Nanobody variants against RibD

The target is riboflavin biosynthesis protein RibD C-terminal domain protein.

Target sequence: MRKLIYGINVSLDGCCDHTKFSGGDDIHDYFRELMLDVDLIIYGRKTYELMVPFWPQVAHAQSMNKSANAFASTFASIKRLLVSRTINQIDDEYTTLIKDNLQEEILKLKQQPGKSISTGGIELPARLIELGLVDEFHILVHPVIVGEGRRLFTEMHLPENLGLNLTATKTLPSGCIALRYEKA

Starting nanobody, numbered sequentially along the chain: AVQLQASGGGFVQPGGSLRLSCAASGFTFSIYIMGWFRQAPGKEREFVSYISGSGSVTYYEDSVKGRFTISRDNSKNTVYLQMNSLRAEDTATYYCAAGFFPFEGGLTFFYWGQGTQVTVSS

Computed backbone of the complex, before any changes:
Amino acid sequence: MRKLIYGINVSLDGCCDHTKFSGGDDIHDYFRELMLDVDLIIYGRKTYELMVPFWPQVAHAQSMNKSANAFASTFASIKRLLVSRTINQIDDEYTTLIKDNLQEEILKLKQQPGKSISTGGIELPARLIELGLVDEFHILVHPVIVGEGRRLFTEMHLPENLGLNLTATKTLPSGCIALRYEKA
Amino acid sequence: AVQLQASGGGFVQPGGSLRLSCAASGFTFSIYIMGWFRQAPGKEREFVSYISGSGSVTYYEDSVKGRFTISRDNSKNTVYLQMNSLRAEDTATYYCAAGFFPFEGGLTFFYWGQGTQVTVSS
Repeated sequence: MRKLIYGINVSLDGCCDHTKFSGGDDIHDYFRELMLDVDLIIYGRKTYELMVPFWPQVAHAQSMNKSANAFASTFASIKRLLVSRTINQIDDEYTTLIKDNLQEEILKLKQQPGKSISTGGIELPARLIELGLVDEFHILVHPVIVGEGRRLFTEMHLPENLGLNLTATKTLPSGCIALRYEKA
Repeated sequence: AVQLQASGGGFVQPGGSLRLSCAASGFTFSIYIMGWFRQAPGKEREFVSYISGSGSVTYYEDSVKGRFTISRDNSKNTVYLQMNSLRAEDTATYYCAAGFFPFEGGLTFFYWGQGTQVTVSS
């Protein structure tokens, strides 16, 4: 059964506001290595609009530094699933649109042969977690305290605590700590 | 060569308005996230707003939400910041930047422009 993995950057105090910290070479390398075992990425509309117009063009042009270009090439090679009720057409051969039946469609994909499925952002992953569909959590903790802003995991309703097992840790040169958790 | 040229700053009274422009060249403007930052003397640069390549996604720092509006015209390779209801604390040098949204968050701005001064004083 294919795993659905969720990767996200957070501050030490749980802030997931993407404007409060920045990417870097070691962060690009970390997420690229994660994506080497991924053959499908699932995005909501906002994350799609932020990622998909940009990274494939970088891959084509090789227009950034070594780490970013490698990340772009890995990202561009992976098919995408867009979950949106407002977008009607996609002019991207790597992207398939889902408008309805999210749980049924994801369960079907998880029972097919393949590598891991990845998701990102905040809103869509929150829905997937509520549905019990996320198998692994890859949390990159940045060495910063924000003290305000959008907090990870607060925009969902869980009927009971979701227990997790720590399966890996890694420190990065930037001082970030990568944590991998699985559902208990 | 990449260039980002910000303009439209000036002196304005509290409650007034200004419209900043940032003209871009040397890269594929329409795929980049465009953003505005500001820096007051003696303070760290702070994020103000960004807009996605297509213009369909915008984001604002809480202190400017409802007063500032970011927009872009991809046919002119230009991003704008309409600043309304200006306050003394909005006094800063404003910088435009072009960036990208890395996988799993962490907004990164890769190209930076020269700043334009905004002074709000009674």

Every structure and outcome here comes from a prediction model, and no binding was measured.

1. What do Y59→K in CDR2 and G105→K in CDR3 do to the starting design? They are predicted to weaken binding greatly, so the start remains the incumbent. Y59 hydrogen-bonds to target D17 and rests against T19, while G105 grazes target N9 and H18. The variant cannot be placed reliably, so neither lysine can be singled out.

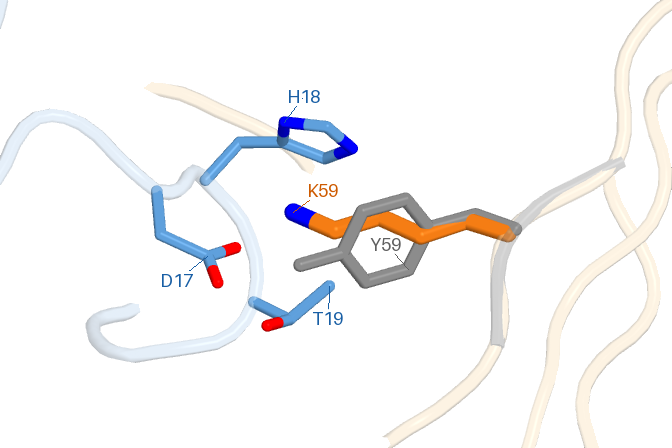
Y59→K overlaid on the earlier pose, with the old side chain gray, the new one orange and target D17, H18 and T19 blue. In every panel, a dashed line is a polar contact in that particular model; the discussion ignores those that don't recur across predictions.

2. How does Y32→D in CDR1 fare with F110→Y in CDR3? The pair scores far below the incumbent. The original rings lie against target F54 and M64, respectively, and the variant has no dependable pose. Putting a charge beside F54 may be costly, though that mutation is not isolated.

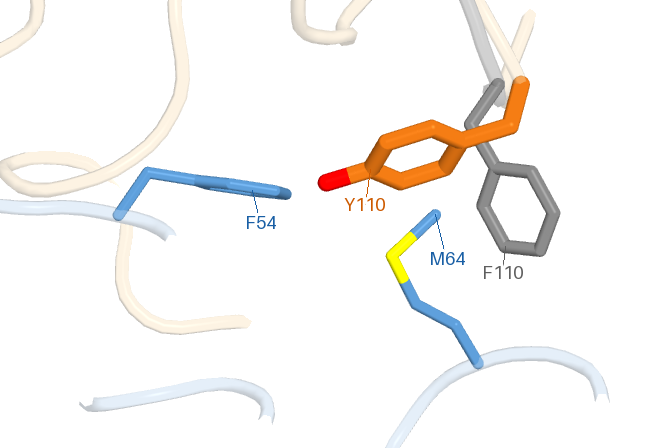
F110→Y overlaid on the earlier pose, near target F54 and M64.

3. What follows from G53→A in CDR2 and L107→I in CDR3? The calculation favors this variant, which becomes the incumbent. A53 reaches target P53, where glycine had no consistent partner, and I107 keeps the backbone hydrogen bond with target H18. Binder E104 gains a hydrogen bond to target Y43, while binder Y50 loses one to H18. Either mutation could supply the benefit.

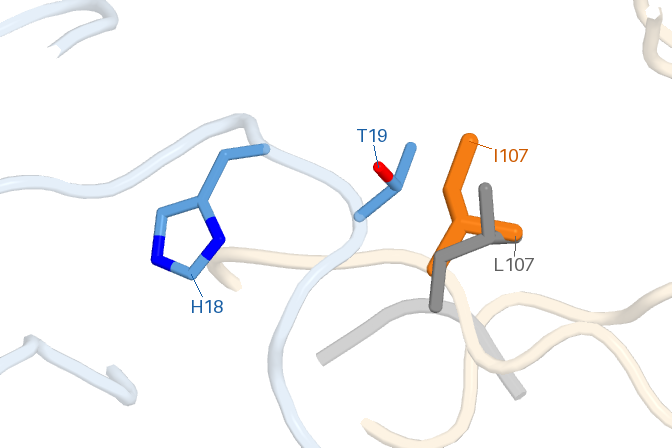
L107→I beside target H18 and T19.

4. How does P102→M in CDR3 compare? It is predicted to strengthen binding and is carried forward. Proline only brushes target H28, W55 and F71, whereas methionine settles against target G23 and I27. A longer, flexible nonpolar side chain probably fills space that proline cannot reach.

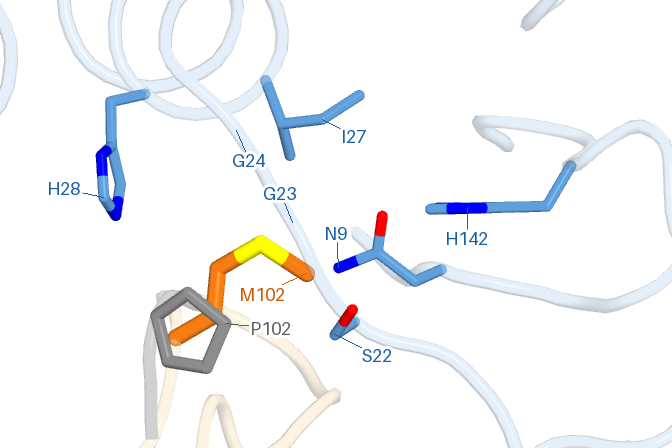
P102→M among target residues including G23, I27 and H28.

5. What happens when F100→Y and F101→Y add hydroxyls to CDR3? The variant scores above the incumbent and replaces it. Y100 stays against target F54, W55 and M64 but leaves H28. Y101 trades contact with target H18 for a hydrogen bond to D17, keeping L50, M51 and its backbone bond to W55. The new bond may help, but the two mutations are not separated.

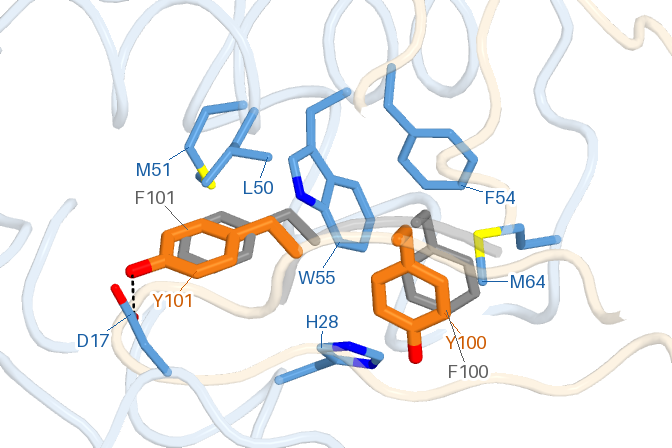
F100→Y and F101→Y with target D17, L50, M51, F54, W55 and M64.

6. Do Y101→H and T108→L, both in CDR3, change the prediction? The variant scores about level with the incumbent, which stays. H101 retains target L50 and M51 but lacks the bond to D17. Threonine's hydrogen bond to the target F21 backbone gives way to leucine contacts with S22 and G23. The lost bonds may be dispensable, or offset by new packing.

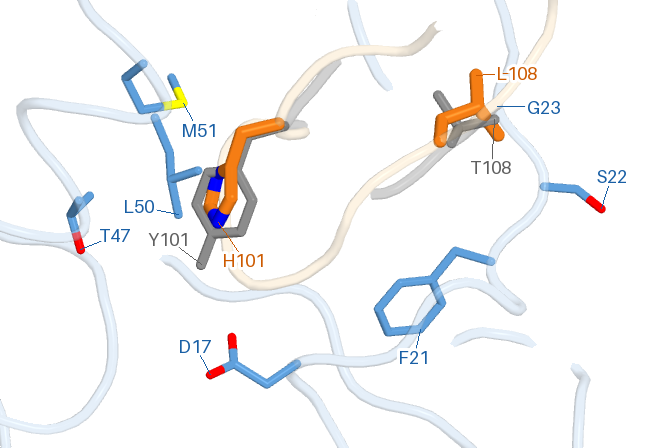
Y101→H and T108→L near target D17, F21, S22, G23, L50 and M51.

7. What is the effect of Y32→S in CDR1 with G106→H in CDR3? Together they are predicted to destabilize the complex. Serine loses tyrosine's contact with target F54. H106 meets target N9 and F21 and bonds to the F21 backbone, but binder M102 loses both partners. Removing the ring at 32 is a plausible cost, though histidine may contribute.

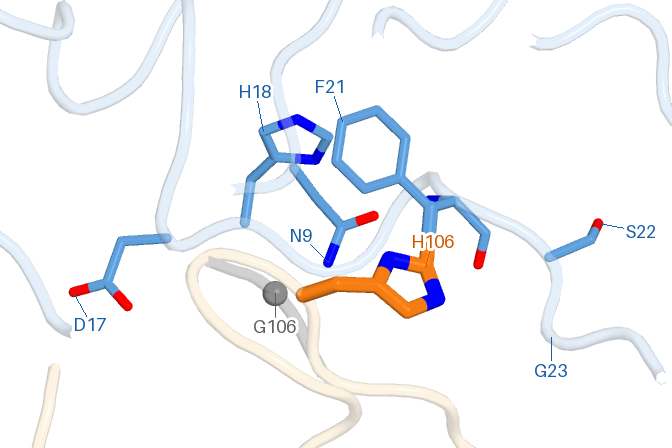
G106→H near target N9, D17, H18 and F21.

8. Where does A53→V in CDR2 rank? It scores below the incumbent. Both side chains touch target P53, so the contacts do not explain the drop. Branched valine may simply fit less comfortably against this helix.

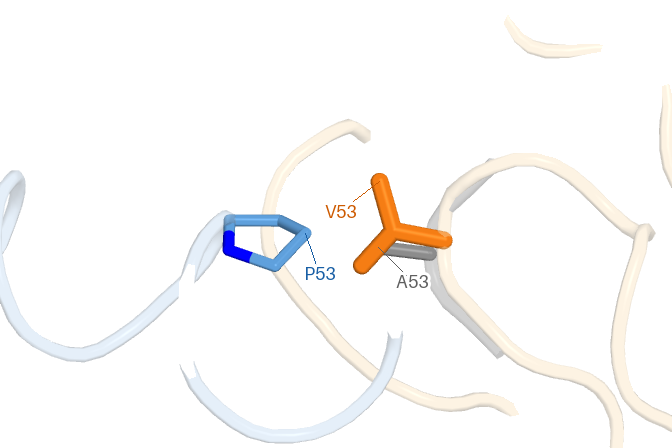
A53→V beside target P53.

9. How does the calculation treat G105→N in CDR3? It disfavors the variant. Glycine shares a backbone hydrogen bond with target D17, whereas asparagine touches target I8 and H18 and bonds to the backbones of N9 and C16. Binder Y101 also loses its bond to D17. The added side chain seems to disturb the loop more than its new contacts repay.

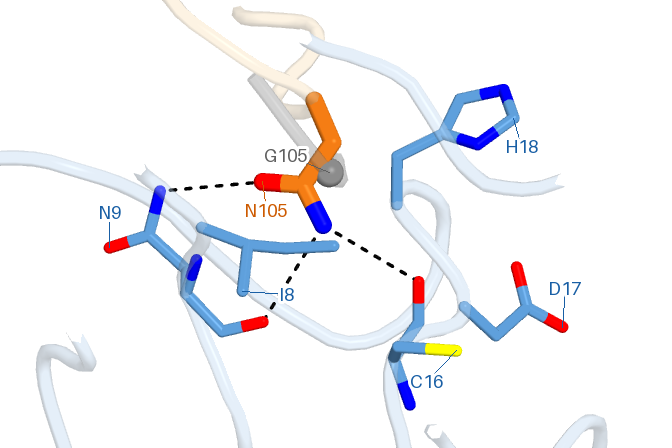
G105→N among target I8, N9, C16, D17 and H18.

10. What comes of I31→R in CDR1 with Y101→F in CDR3? Binding is predicted to weaken. Arginine keeps isoleucine's contacts with target P53 and Q57 but loses F54. Without the hydroxyl, F101 gives up the bond to target D17 and touches H18 again. Either loss could matter, as could binder E104 parting from target Y43.

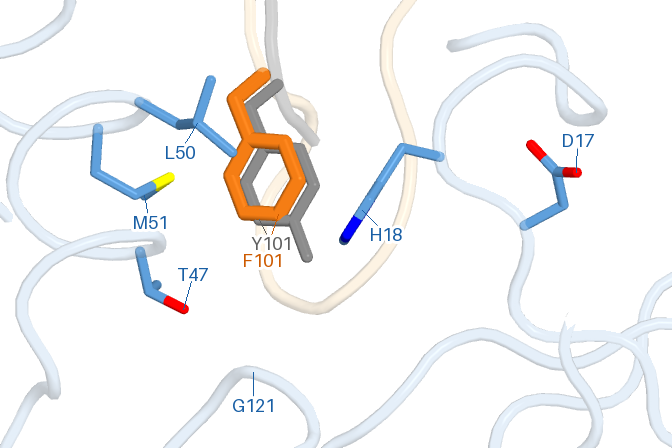
Y101→F near target D17, H18, L50 and M51.

11. How does the complex respond to G105→Y in CDR3? The mutation is predicted to destabilize it severely. The pose shifts, and tyrosine lies along target S22, G23 and I27. The bonds from binder positions 105 and 101 to target D17 both disappear, suggesting that the original arrangement has no room for a ring here.

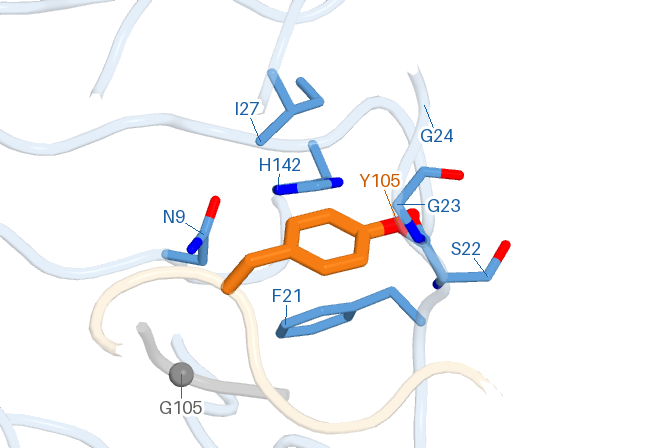
G105→Y near target S22, G23 and I27, with the old binder overlaid on the new pose.

12. What does Y101→K in CDR3 do? Predicted binding is essentially unchanged, and tyrosine is retained. Lysine replaces the hydrogen bond to target D17 with a salt bridge and still lies against L50 and M51. Its hydrocarbon stem and charged tip apparently stand in for the ring and hydroxyl.

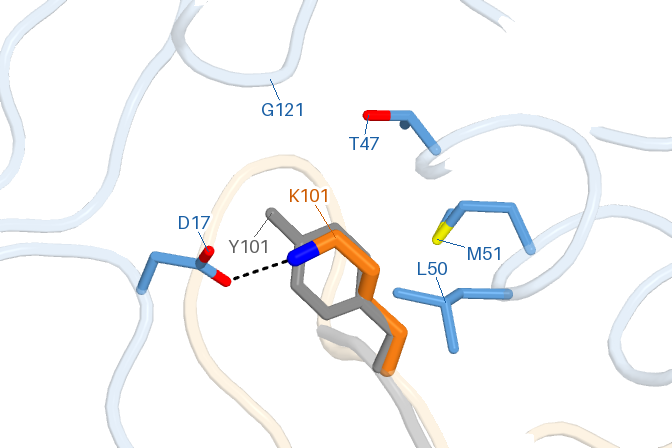
Y101→K with target D17, L50 and M51.

13. How do Y100→M and M102→S in CDR3 perform? They are disfavored by the calculation. M100 preserves the contacts with target F54, W55 and M64, but S102 loses target N9 and F21 and only skims its surroundings. Shortening 102 looks the likelier cause, although losing the ring at 100 may also count.

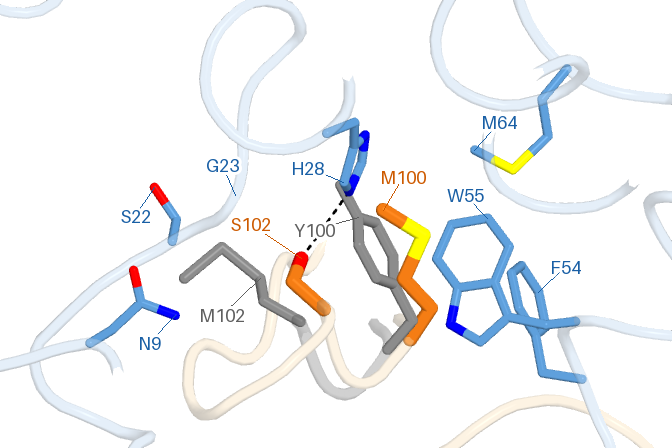
Y100→M and M102→S near target N9, G23, H28, F54, W55 and M64.

14. Does G106→I in CDR3 alter the ranking? It roughly ties with the incumbent and is not adopted. Glycine makes only glancing contact with target D17, H18 and F21. Isoleucine takes over target N9 and F21 from binder M102, which moves to target G23 and H28, in what looks like an even exchange.

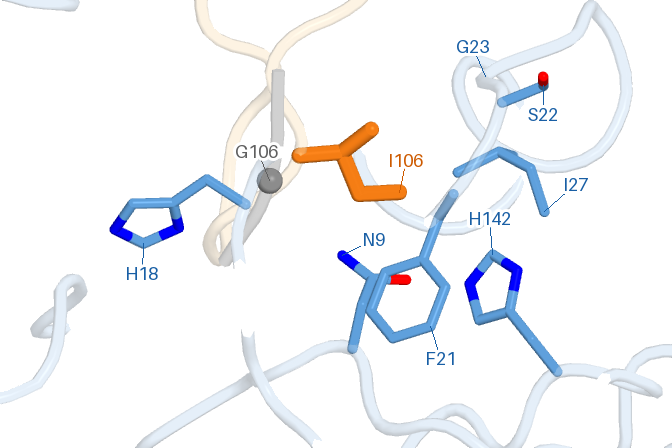
G106→I near target N9, H18, F21 and G23.

15. What is predicted for I31→E in CDR1? The variant scores far below the incumbent. Isoleucine sits against target P53, F54 and Q57, and with glutamate no trustworthy pose emerges. A carboxylate is probably a poor match for this largely nonpolar helical patch.

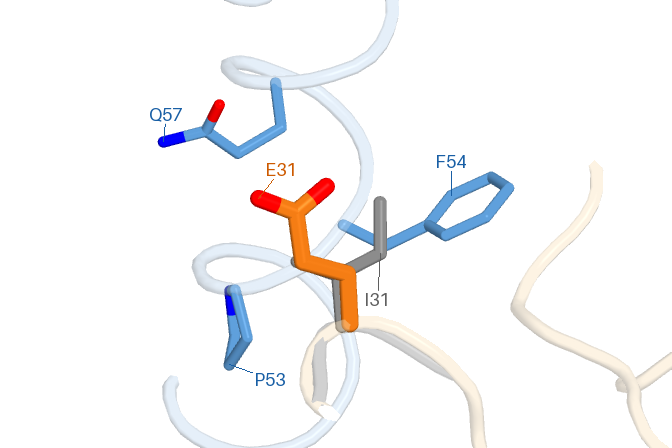
I31→E overlaid on the earlier pose, beside target P53, F54 and Q57.

16. How does Y100→W in CDR3 fare? The calculation shows no real preference, so the incumbent stands. Tryptophan touches target F54, W55 and M64 just as tyrosine does. The site appears to accept a larger ring without rewarding it.

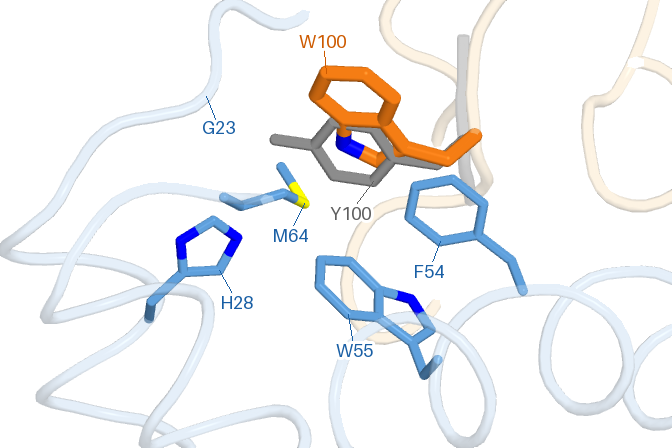
Y100→W with target F54, W55 and M64.

17. What happens when I31→N in CDR1 accompanies Y101→K in CDR3? The pair is predicted to weaken binding sharply. Asparagine scarcely reaches target P53, F54 and Q57. K101 keeps target L50 and M51, though here it forms no salt bridge with D17. Since Y101→K alone is neutral, the loss of isoleucine is the likely cause.

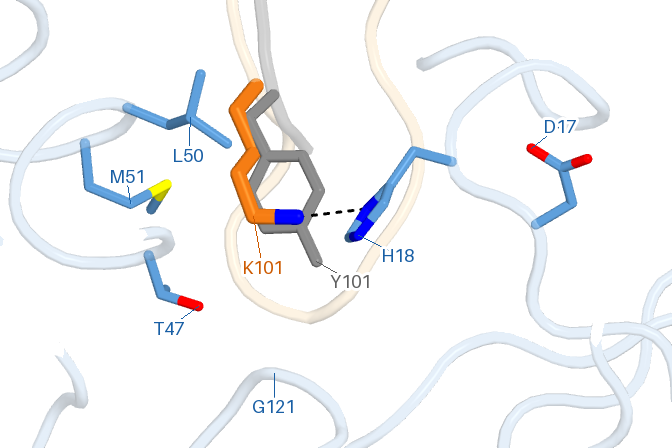
Y101→K near target D17, H18, L50 and M51.

The best design overall is variant 5, which scores far above the start and has a confidently predicted interface. It carries G53→A, F100→Y, F101→Y, P102→M and L107→I.

Final sequence: AVQLQASGGGFVQPGGSLRLSCAASGFTFSIYIMGWFRQAPGKEREFVSYISASGSVTYYEDSVKGRFTISRDNSKNTVYLQMNSLRAEDTATYYCAAGYYMFEGGITFFYWGQGTQVTVSS

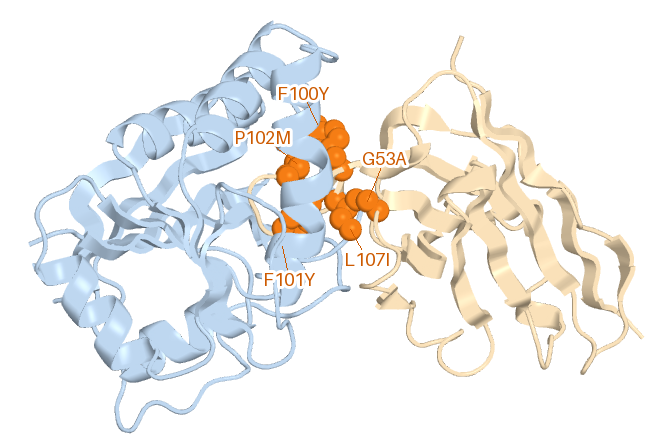
The final complex, with the target pale blue, the binder pale orange and the side chains that differ from the start as orange spheres.

Against this target, the predictions favor nonpolar coverage of its helical surface from L50 to W55. In the binder, that means isoleucine at 31, probably an aromatic ring at 32, alanine rather than valine at 53, and tyrosine or tryptophan at 100. Position 101 suits tyrosine or lysine, which lie along target L50 and M51 and offer a polar tip to D17.

Further along CDR3, the calculation prefers methionine to proline at 102 and favors glycine at 105, while 106 tolerates isoleucine. Binder F103 sits among target F31, M35, M51 and F71, E104 bonds to target N9 and Y43, and binder S54 and S56 bond to target E49, though none of these four positions is varied. The mutations to avoid, by prediction, are charged or polar residues at 31 and added bulk at 105, even when it brings new contacts.